# Designing an antibody Fv against an AraC-type domain

The target is an AraC-type arabinose-binding/dimerisation domain-containing protein from Betaproteobacteria.

Target sequence: MSAVTFPEFKAAALARGYDEVIERSWQPLVALDTHTHPFSVEALVVQGEMWLTVDTQTRHLRPGDRFDLAHDVPHAERYGSEGATYWVARRNAAAAAS

Starting Fv, numbered sequentially along each chain: VH: QVQLQQSRAELARPGASVKMSCKASGYTFTIFSMQWVKQRPGQALEWIGYINPKNGRTKNNQKFKDKATLTADKSSSTAYMQLSSLTSDDSAVYYCARGHPTMDYWGQGTTLTVSS VL: DIVLTQSPAILSVTPGDSVSLSCRASQSVQDILHWYQQRSHESPRLLITYAKYLDSGIPSRFSGNGSGTDFTLNINSVETEDFGMYFCQQGYLEPYTFGGGTKLEIK

Backbone model:
Amino acid sequence: MSAVTFPEFKAAALARGYDEVIERSWQPLVALDTHTHPFSVEALVVQGEMWLTVDTQTRHLRPGDRFDLAHDVPHAERYGSEGATYWVARRNAAAAAS
Amino acid sequence: QVQLQQSRAELARPGASVKMSCKASGYTFTIFSMQWVKQRPGQALEWIGYINPKNGRTKNNQKFKDKATLTADKSSSTAYMQLSSLTSDDSAVYYCARGHPTMDYWGQGTTLTVSS
Amino acid sequence: DIVLTQSPAILSVTPGDSVSLSCRASQSVQDILHWYQQRSHESPRLLITYAKYLDSGIPSRFSGNGSGTDFTLNINSVETEDFGMYFCQQGYLEPYTFGGGTKLEIK
Repeated sequence: MSAVTFPEFKAAALARGYDEVIERSWQPLVALDTHTHPFSVEALVVQGEMWLTVDTQTRHLRPGDRFDLAHDVPHAERYGSEGATYWVARRNAAAAAS
Repeated sequence: QVQLQQSRAELARPGASVKMSCKASGYTFTIFSMQWVKQRPGQALEWIGYINPKNGRTKNNQKFKDKATLTADKSSSTAYMQLSSLTSDDSAVYYCARGHPTMDYWGQGTTLTVSS
Repeated sequence: DIVLTQSPAILSVTPGDSVSLSCRASQSVQDILHWYQQRSHESPRLLITYAKYLDSGIPSRFSGNGSGTDFTLNINSVETEDFGMYFCQQGYLEPYTFGGGTKLEIK
């Protein structure tokens, strides 16, 4: 068995201290302009393709590609003609805030 | 500190047009899209659309595509919304808000009253 | 368009009470559901993103949960500054839509 499964991805991420692990799917041609979120992420693309822009750099991500974002980092996303699915682990940065 | 300062209240007649502004400060204006939202008393908030101020690209809720025109001026860090062919249904408070699809900072709102 | 239905429309409580506000979507929005607070005569303020992640500076007495179609905003031990309107918003499919709101008022 040469490919990671979702349960294996999830177990590994939780063991590294992530709070939540989900499968995220996006519809074809969705475009999300620059935004932030208060959690950090590590993700693995498993189906379709996407383009992730951080600052002025855009990465083309295909199945098997990984990406990560610290909390509150501005980023934009575009999804291919068949959409995309990725597995994403999230760690809450706001746990220390009152 | 992020701040969105909107233009003052507007009074307009049916059939007229108005252009309201949203001046951004406390961040680099071209990084985030600017959303516009309509609020009428007793009704749900309505998403109007957004503008990407870096390249001027807009996306409007289909309901507002012939009603609202979104623009931005990079040199003044100001987003604008023009509402055309005004009717009484356009009387509302209009907010600008930063971000996409969440709206993490909001302006104070501009009240538009359309009356004969 | 995805319809968000909030309940109850009005929730009357005494400071110190704990409350739950509901938001139900007409179809799955995954966890792409956000909560805003609007105090009387103020603009909305972002409270929670992605169903359960507090925005910076939001007190820990606020929490959220849910996924798919059913979402809840919890306020543990309501404070006087918490009275006002609460709206949910989905960011999954355009056009983005808001719930009709829940008014939290003093009993």

All structures and outcomes here are model predictions, and none has been checked by experiment.

## The heavy chain's first two loops

Heavy F32 packs against target T34, H35, T36 and P74, while heavy G99 grazes T34. What does heavy F32L + G99N do?

Prediction: Predicted affinity is about unchanged, so the starting design stays. Heavy L32 keeps only target H35, while heavy N99 packs on H35 and hydrogen-bonds to T36. These gains may offset losses that include two polar links to target D33.

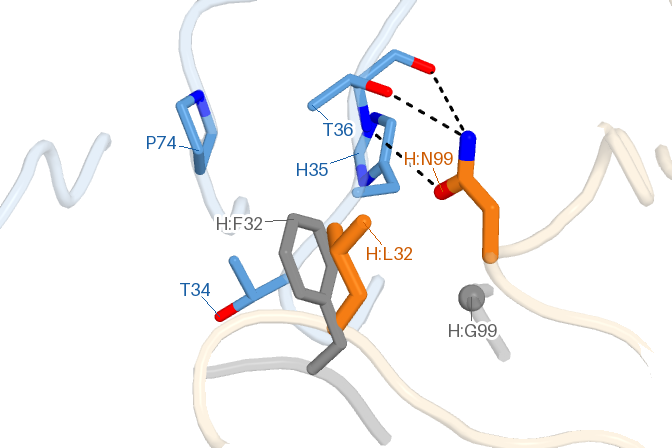
Heavy F32L + G99N beside target T34, H35, T36 and P74, with old side chains gray, new ones orange and target residues blue. These views use one predicted model apiece and draw its polar contacts as dashes; the description keeps to bonds found in a majority of the models.

Heavy N52 hydrogen-bonds to target D33, and light L54 brushes target P38. How does heavy N52Y + light L54V compare?

Prediction: Predicted affinity falls. The pose shifts, heavy Y52 rests on target T34, and light V54 has no lasting contact. Tyrosine may be too bulky to replace the asparagine's bond.

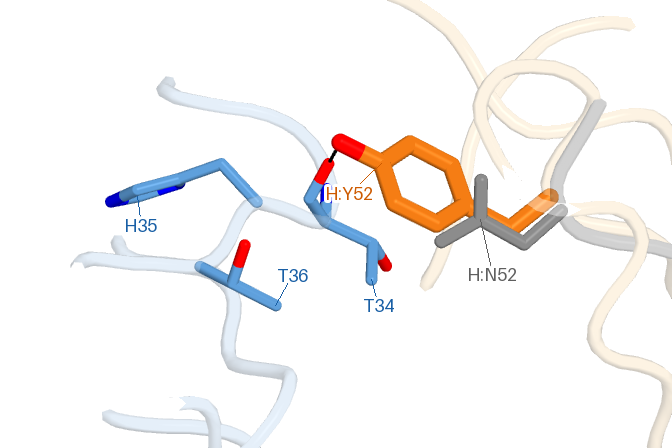
Heavy N52Y, overlaid near target T34, H35 and T36.

Heavy S33 also hydrogen-bonds to target D33. What happens with heavy S33R?

Prediction: Predicted affinity decreases sharply, and no reliable pose emerges. Arginine complements aspartate in charge but probably cannot fit the serine's space.

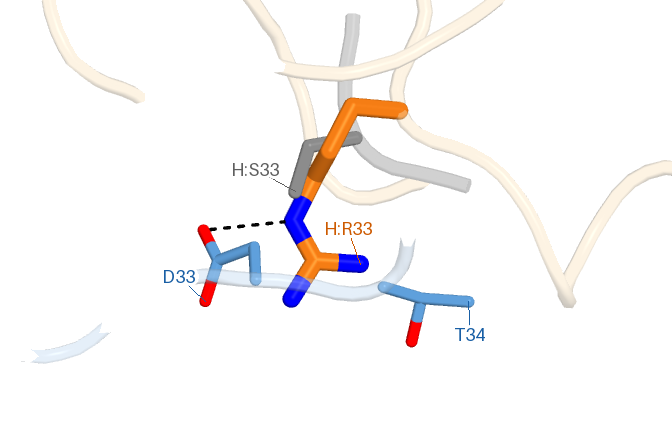
Heavy S33R with target D33 and T34.

## The first loops of both chains

Light I32 lies against target R24 and W26. What is the effect of light I32V?

Prediction: Predicted affinity rises, making this the best design so far. Light V32 keeps target W26, light Q30 now packs on target R24 and S25, and light L93 reaches target Q27, though heavy F32 loses target P74. Removing one carbon may let the light chain settle closer.

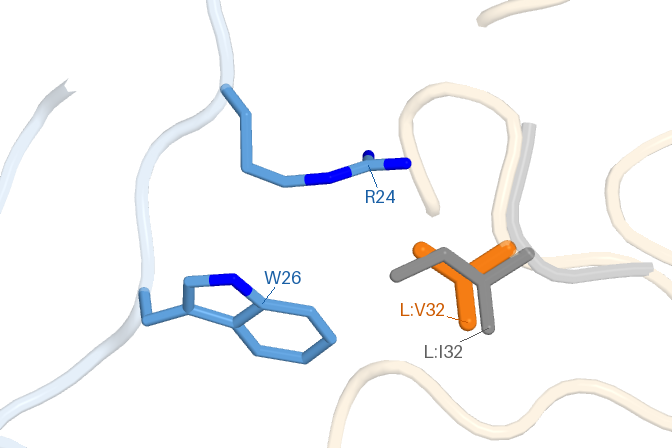
Light I32V with target R24 and W26.

Heavy S33 bonds to and packs on target D33, whereas light E94 has no regular partner. How does heavy S33D + light E94D fare?

Prediction: The mutant is far inferior by the score to the best design so far. Light D94 remains unengaged, while heavy D33 sits against target D33. Repulsion between the two carboxylates is the likely cause.

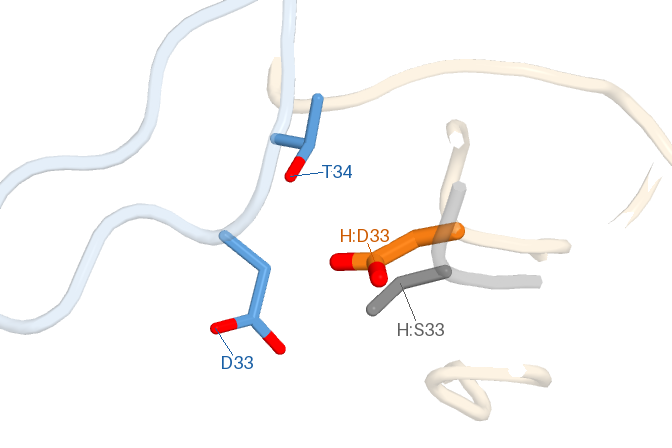
Heavy S33D with target D33 and T34.

Heavy F32 now rests on target T34, and light L54 skims target P38. What follows from heavy F32M + light L54I?

Prediction: Predicted affinity decreases. Heavy M32 moves to target H35 and T36, light I54 makes no stable contact, and heavy I31 loses its hold on target T34. Flexible methionine may support this loop less well than a ring.

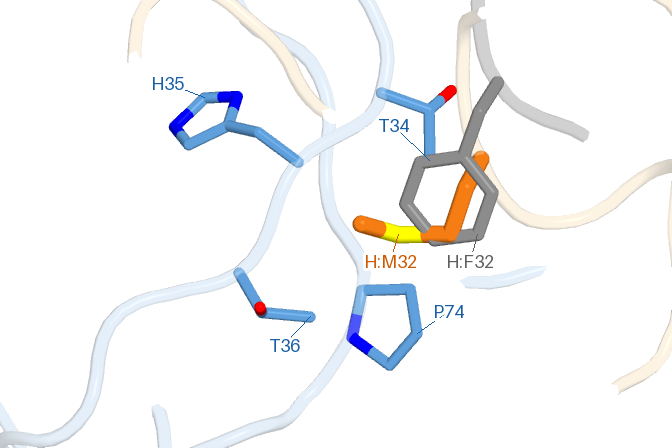
Heavy F32M with target T34, H35, T36 and P74.

## Around target D33 and R24

Heavy H100 packs on target L32 and D33 and bonds to the D33 backbone; light Q30 packs on and bonds to target R24 and S25. What about heavy H100L + light Q30A?

Prediction: Predicted affinity falls steeply, leaving no trustworthy pose. Neither new side chain can hydrogen-bond, so either swap could be responsible.

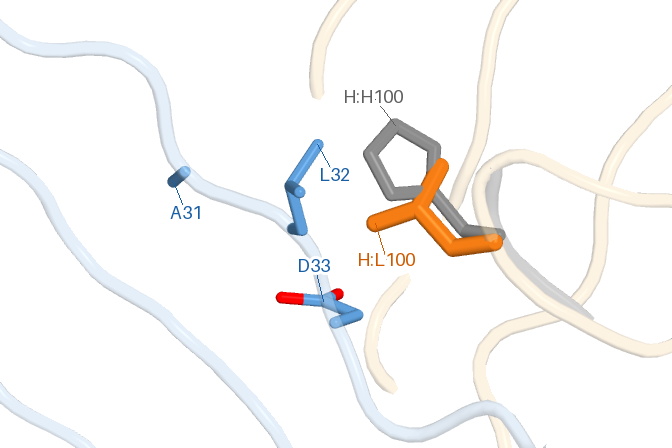
Heavy H100L, overlaid beside target A31, L32 and D33.

Heavy F32 contacts target T34, and heavy N52 now only grazes target D33. How does heavy F32Y + N52Y compare?

Prediction: The mutant is much inferior by the score and binds differently in the model. Heavy Y32 packs on target D33, and heavy Y52 on target T34 and H35. Both mutants with heavy Y52 change pose, suggesting crowding there.

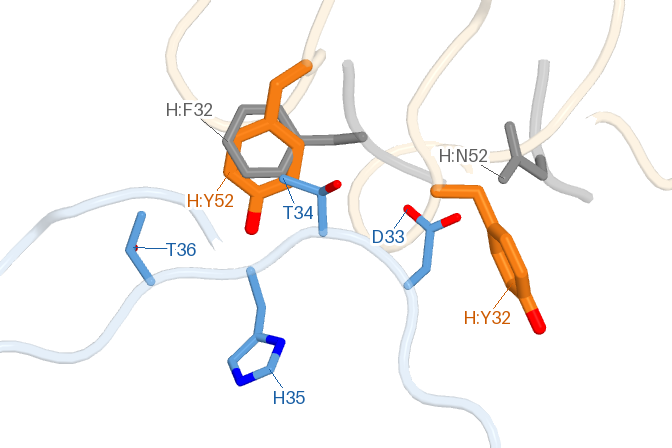
Heavy F32Y + N52Y with target D33, T34, H35 and T36.

Light Q30 bonds to target R24 and S25. Light D31, though near the like-charged target E20, forms salt bridges with R24 and R90. What does light Q30S + D31I do?

Prediction: Predicted affinity drops greatly, with no dependable pose. Isoleucine cannot pair with the arginines and serine has less reach than glutamine, which probably outweighs any relief from repulsion.

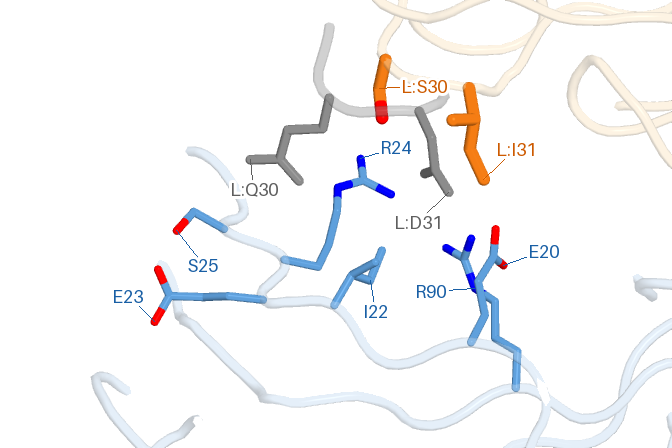
Light Q30S + D31I with target E20, I22, E23, R24, S25 and R90.

Heavy F32 packs on target T34, and heavy S33 bonds to target D33. What results from heavy F32S + S33T?

Prediction: There is a large decrease in predicted affinity. Heavy S32 hardly reaches target T34, and heavy T33 bonds to the T34 backbone instead of D33. Both the missing ring and the redirected bond may matter.

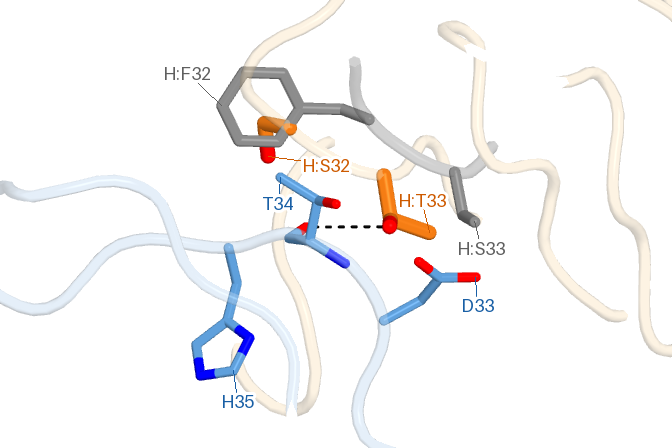
Heavy F32S + S33T with target D33, T34 and H35.

## Target W26 and the heavy chain's second and third loops

Light V32 sits against target W26. How does light V32Y fare?

Prediction: Predicted affinity falls sharply, and the model cannot place the antibody confidently. With valine favored over isoleucine too, space here appears tight.

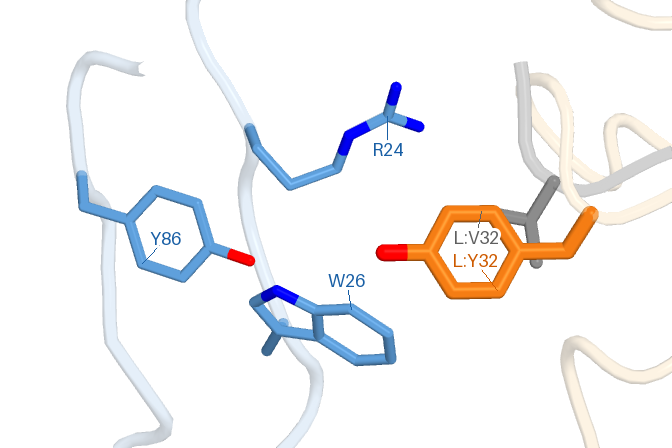
Light V32Y with target R24, W26 and Y86.

Heavy T102 has no consistent target contact, and light Y92 packs on target W26. What is the effect of heavy T102S + light Y92M?

Prediction: Predicted affinity increases, and both swaps join light I32V in the best design so far. Light M92 still packs on target W26, heavy S102 remains unengaged, and light Q30 loses its packing on target S25. The contacts do not explain the gain.

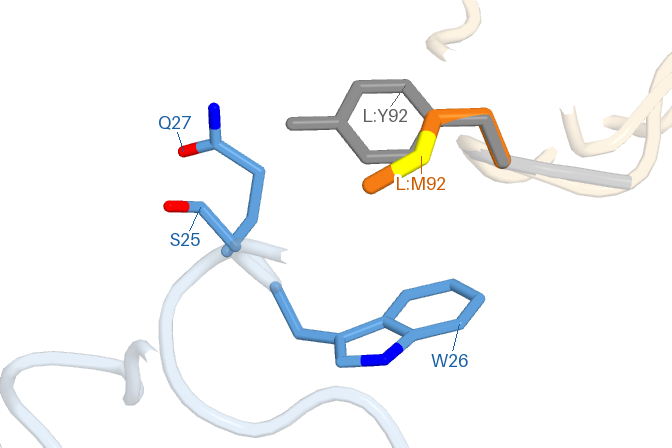
Light Y92M with target S25, W26 and Q27.

Heavy H100 packs on target L32 and D33 and bonds to the backbone at D33 and H35; light M92 touches target W26. What about heavy H100V + light M92W?

Prediction: By the score this mutant is far inferior, and its pose is uncertain. Valine lacks histidine's polar ring and tryptophan may crowd target W26, but the effects cannot be separated.

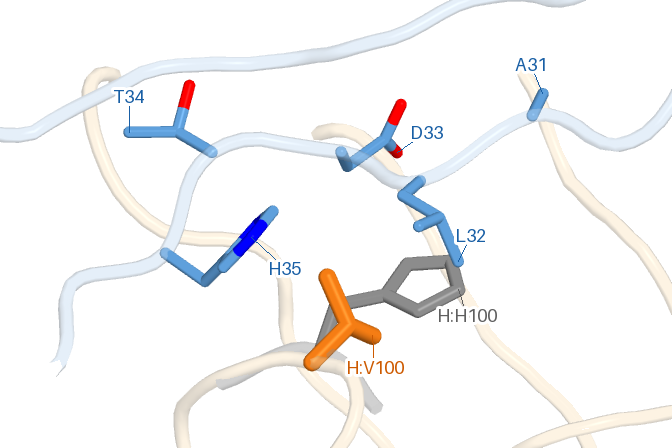
Heavy H100V, overlaid beside target A31, L32, D33, T34 and H35.

Heavy Y50 brushes target A31 and D33, while heavy R57 forms a salt bridge with that aspartate. What does heavy Y50R + R57P do?

Prediction: Predicted affinity holds roughly level, and the swaps are not kept. Heavy P57 loses contact, but heavy R50 takes over the salt bridge, suggesting that either position can supply the charge.

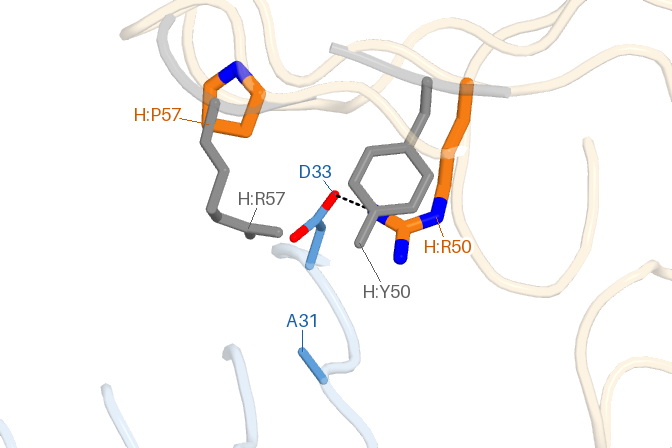
Heavy Y50R + R57P with target A31 and D33.

## The target strand and loop from L32 to T36

Heavy F32 covers target T34, H35 and T36; heavy H100 packs on target L32 and D33 and bonds to the nearby backbone. How does heavy F32Y + H100F compare?

Prediction: Predicted affinity decreases greatly. Heavy Y32 shifts to target T36 and P74, while heavy F100 keeps the packing but loses both hydrogen bonds. A ring alone seems insufficient at heavy 100, though the tyrosine may share the blame.

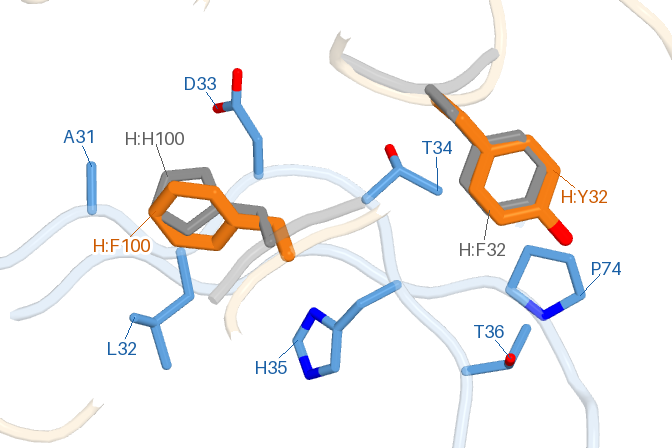
Heavy F32Y + H100F with target A31, L32, D33, T34, H35, T36 and P74.

With heavy F32 spanning target T34, H35 and T36, what does heavy F32L do alone?

Prediction: Predicted affinity falls. Heavy L32 keeps target T34 and H35 but not T36, and both the heavy I31 backbone bond and heavy R57 salt bridge disappear. Leucine probably covers too little surface, a cost heavy G99N may have masked earlier.

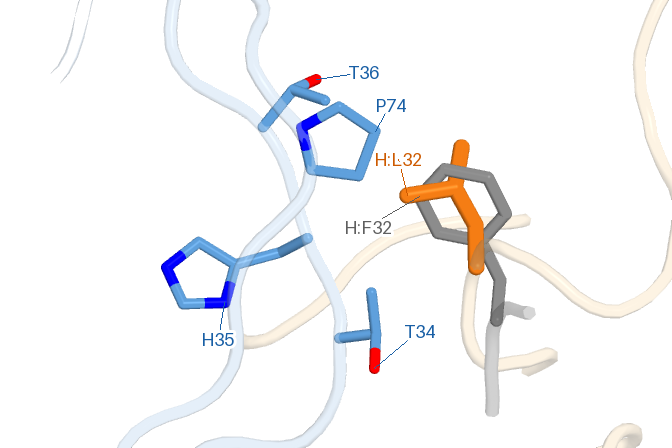
Heavy F32L with target T34, H35, T36 and P74.

Heavy I31 packs on target T34 and bonds to it through the backbone, while heavy F32 spans target T34 to T36. What follows from heavy I31P + F32W?

Prediction: The mutant is superior by the score and becomes the best design so far. Heavy P31 keeps the backbone bond, and heavy W32 adds target P74 to its contacts. The broader ring may pack better and proline may stiffen the loop, but neither swap is tested alone.

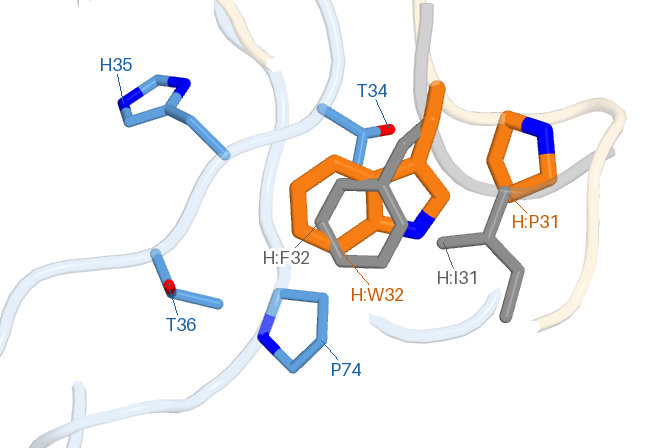
Heavy I31P + F32W with target T34, H35, T36 and P74.

Heavy N52 now packs on and hydrogen-bonds to target D33. What happens with heavy N52G?

Prediction: Predicted affinity decreases, so asparagine stays. Heavy G52 scarcely contacts target D33, and the missing amide bond partner likely explains the loss.

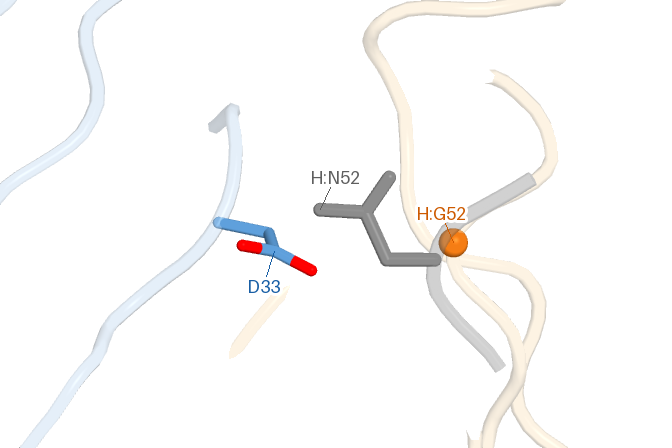
Heavy N52G with target D33.

## The whole interface

The best design overall carries heavy I31P + F32W + T102S and light I32V + Y92M. It is far superior by the score to the starting design, with a confidently predicted interface.

Final sequence: VH: QVQLQQSRAELARPGASVKMSCKASGYTFTPWSMQWVKQRPGQALEWIGYINPKNGRTKNNQKFKDKATLTADKSSSTAYMQLSSLTSDDSAVYYCARGHPSMDYWGQGTTLTVSS VL: DIVLTQSPAILSVTPGDSVSLSCRASQSVQDVLHWYQQRSHESPRLLITYAKYLDSGIPSRFSGNGSGTDFTLNINSVETEDFGMYFCQQGMLEPYTFGGGTKLEIK

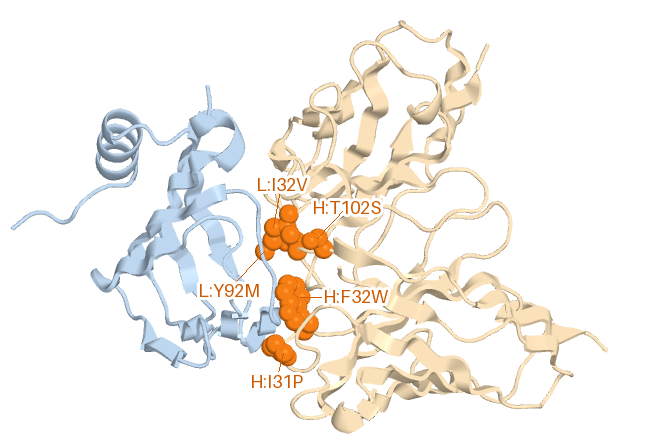
The final complex, with the target pale blue, the binder pale orange and changed side chains as orange spheres.

The predictions favor surrounding target D33 with a small serine at heavy 33, asparagine at heavy 52 and arginine at heavy 57, or possibly heavy 50. Heavy H100 adds packing and backbone hydrogen bonds. Target T34, H35, T36 and P74 suit a broad ring at heavy 32, best seen as tryptophan beside heavy P31.

On the light chain, they favor compact V32 and flexible M92 against target W26, with polar Q30 and acidic D31 facing target R24, S25 and R90. Light K52 pairs with target E20, and light Y50 and Y53 cover target F39, though these three are never varied.

The predictions argue against bulk at light 32 and heavy 52, and against a long or acidic side chain at heavy 33. Mutants that put a hydrophobic residue at heavy 100 or light 31, or tyrosine or serine at heavy 32, also score poorly, although each carries a second swap.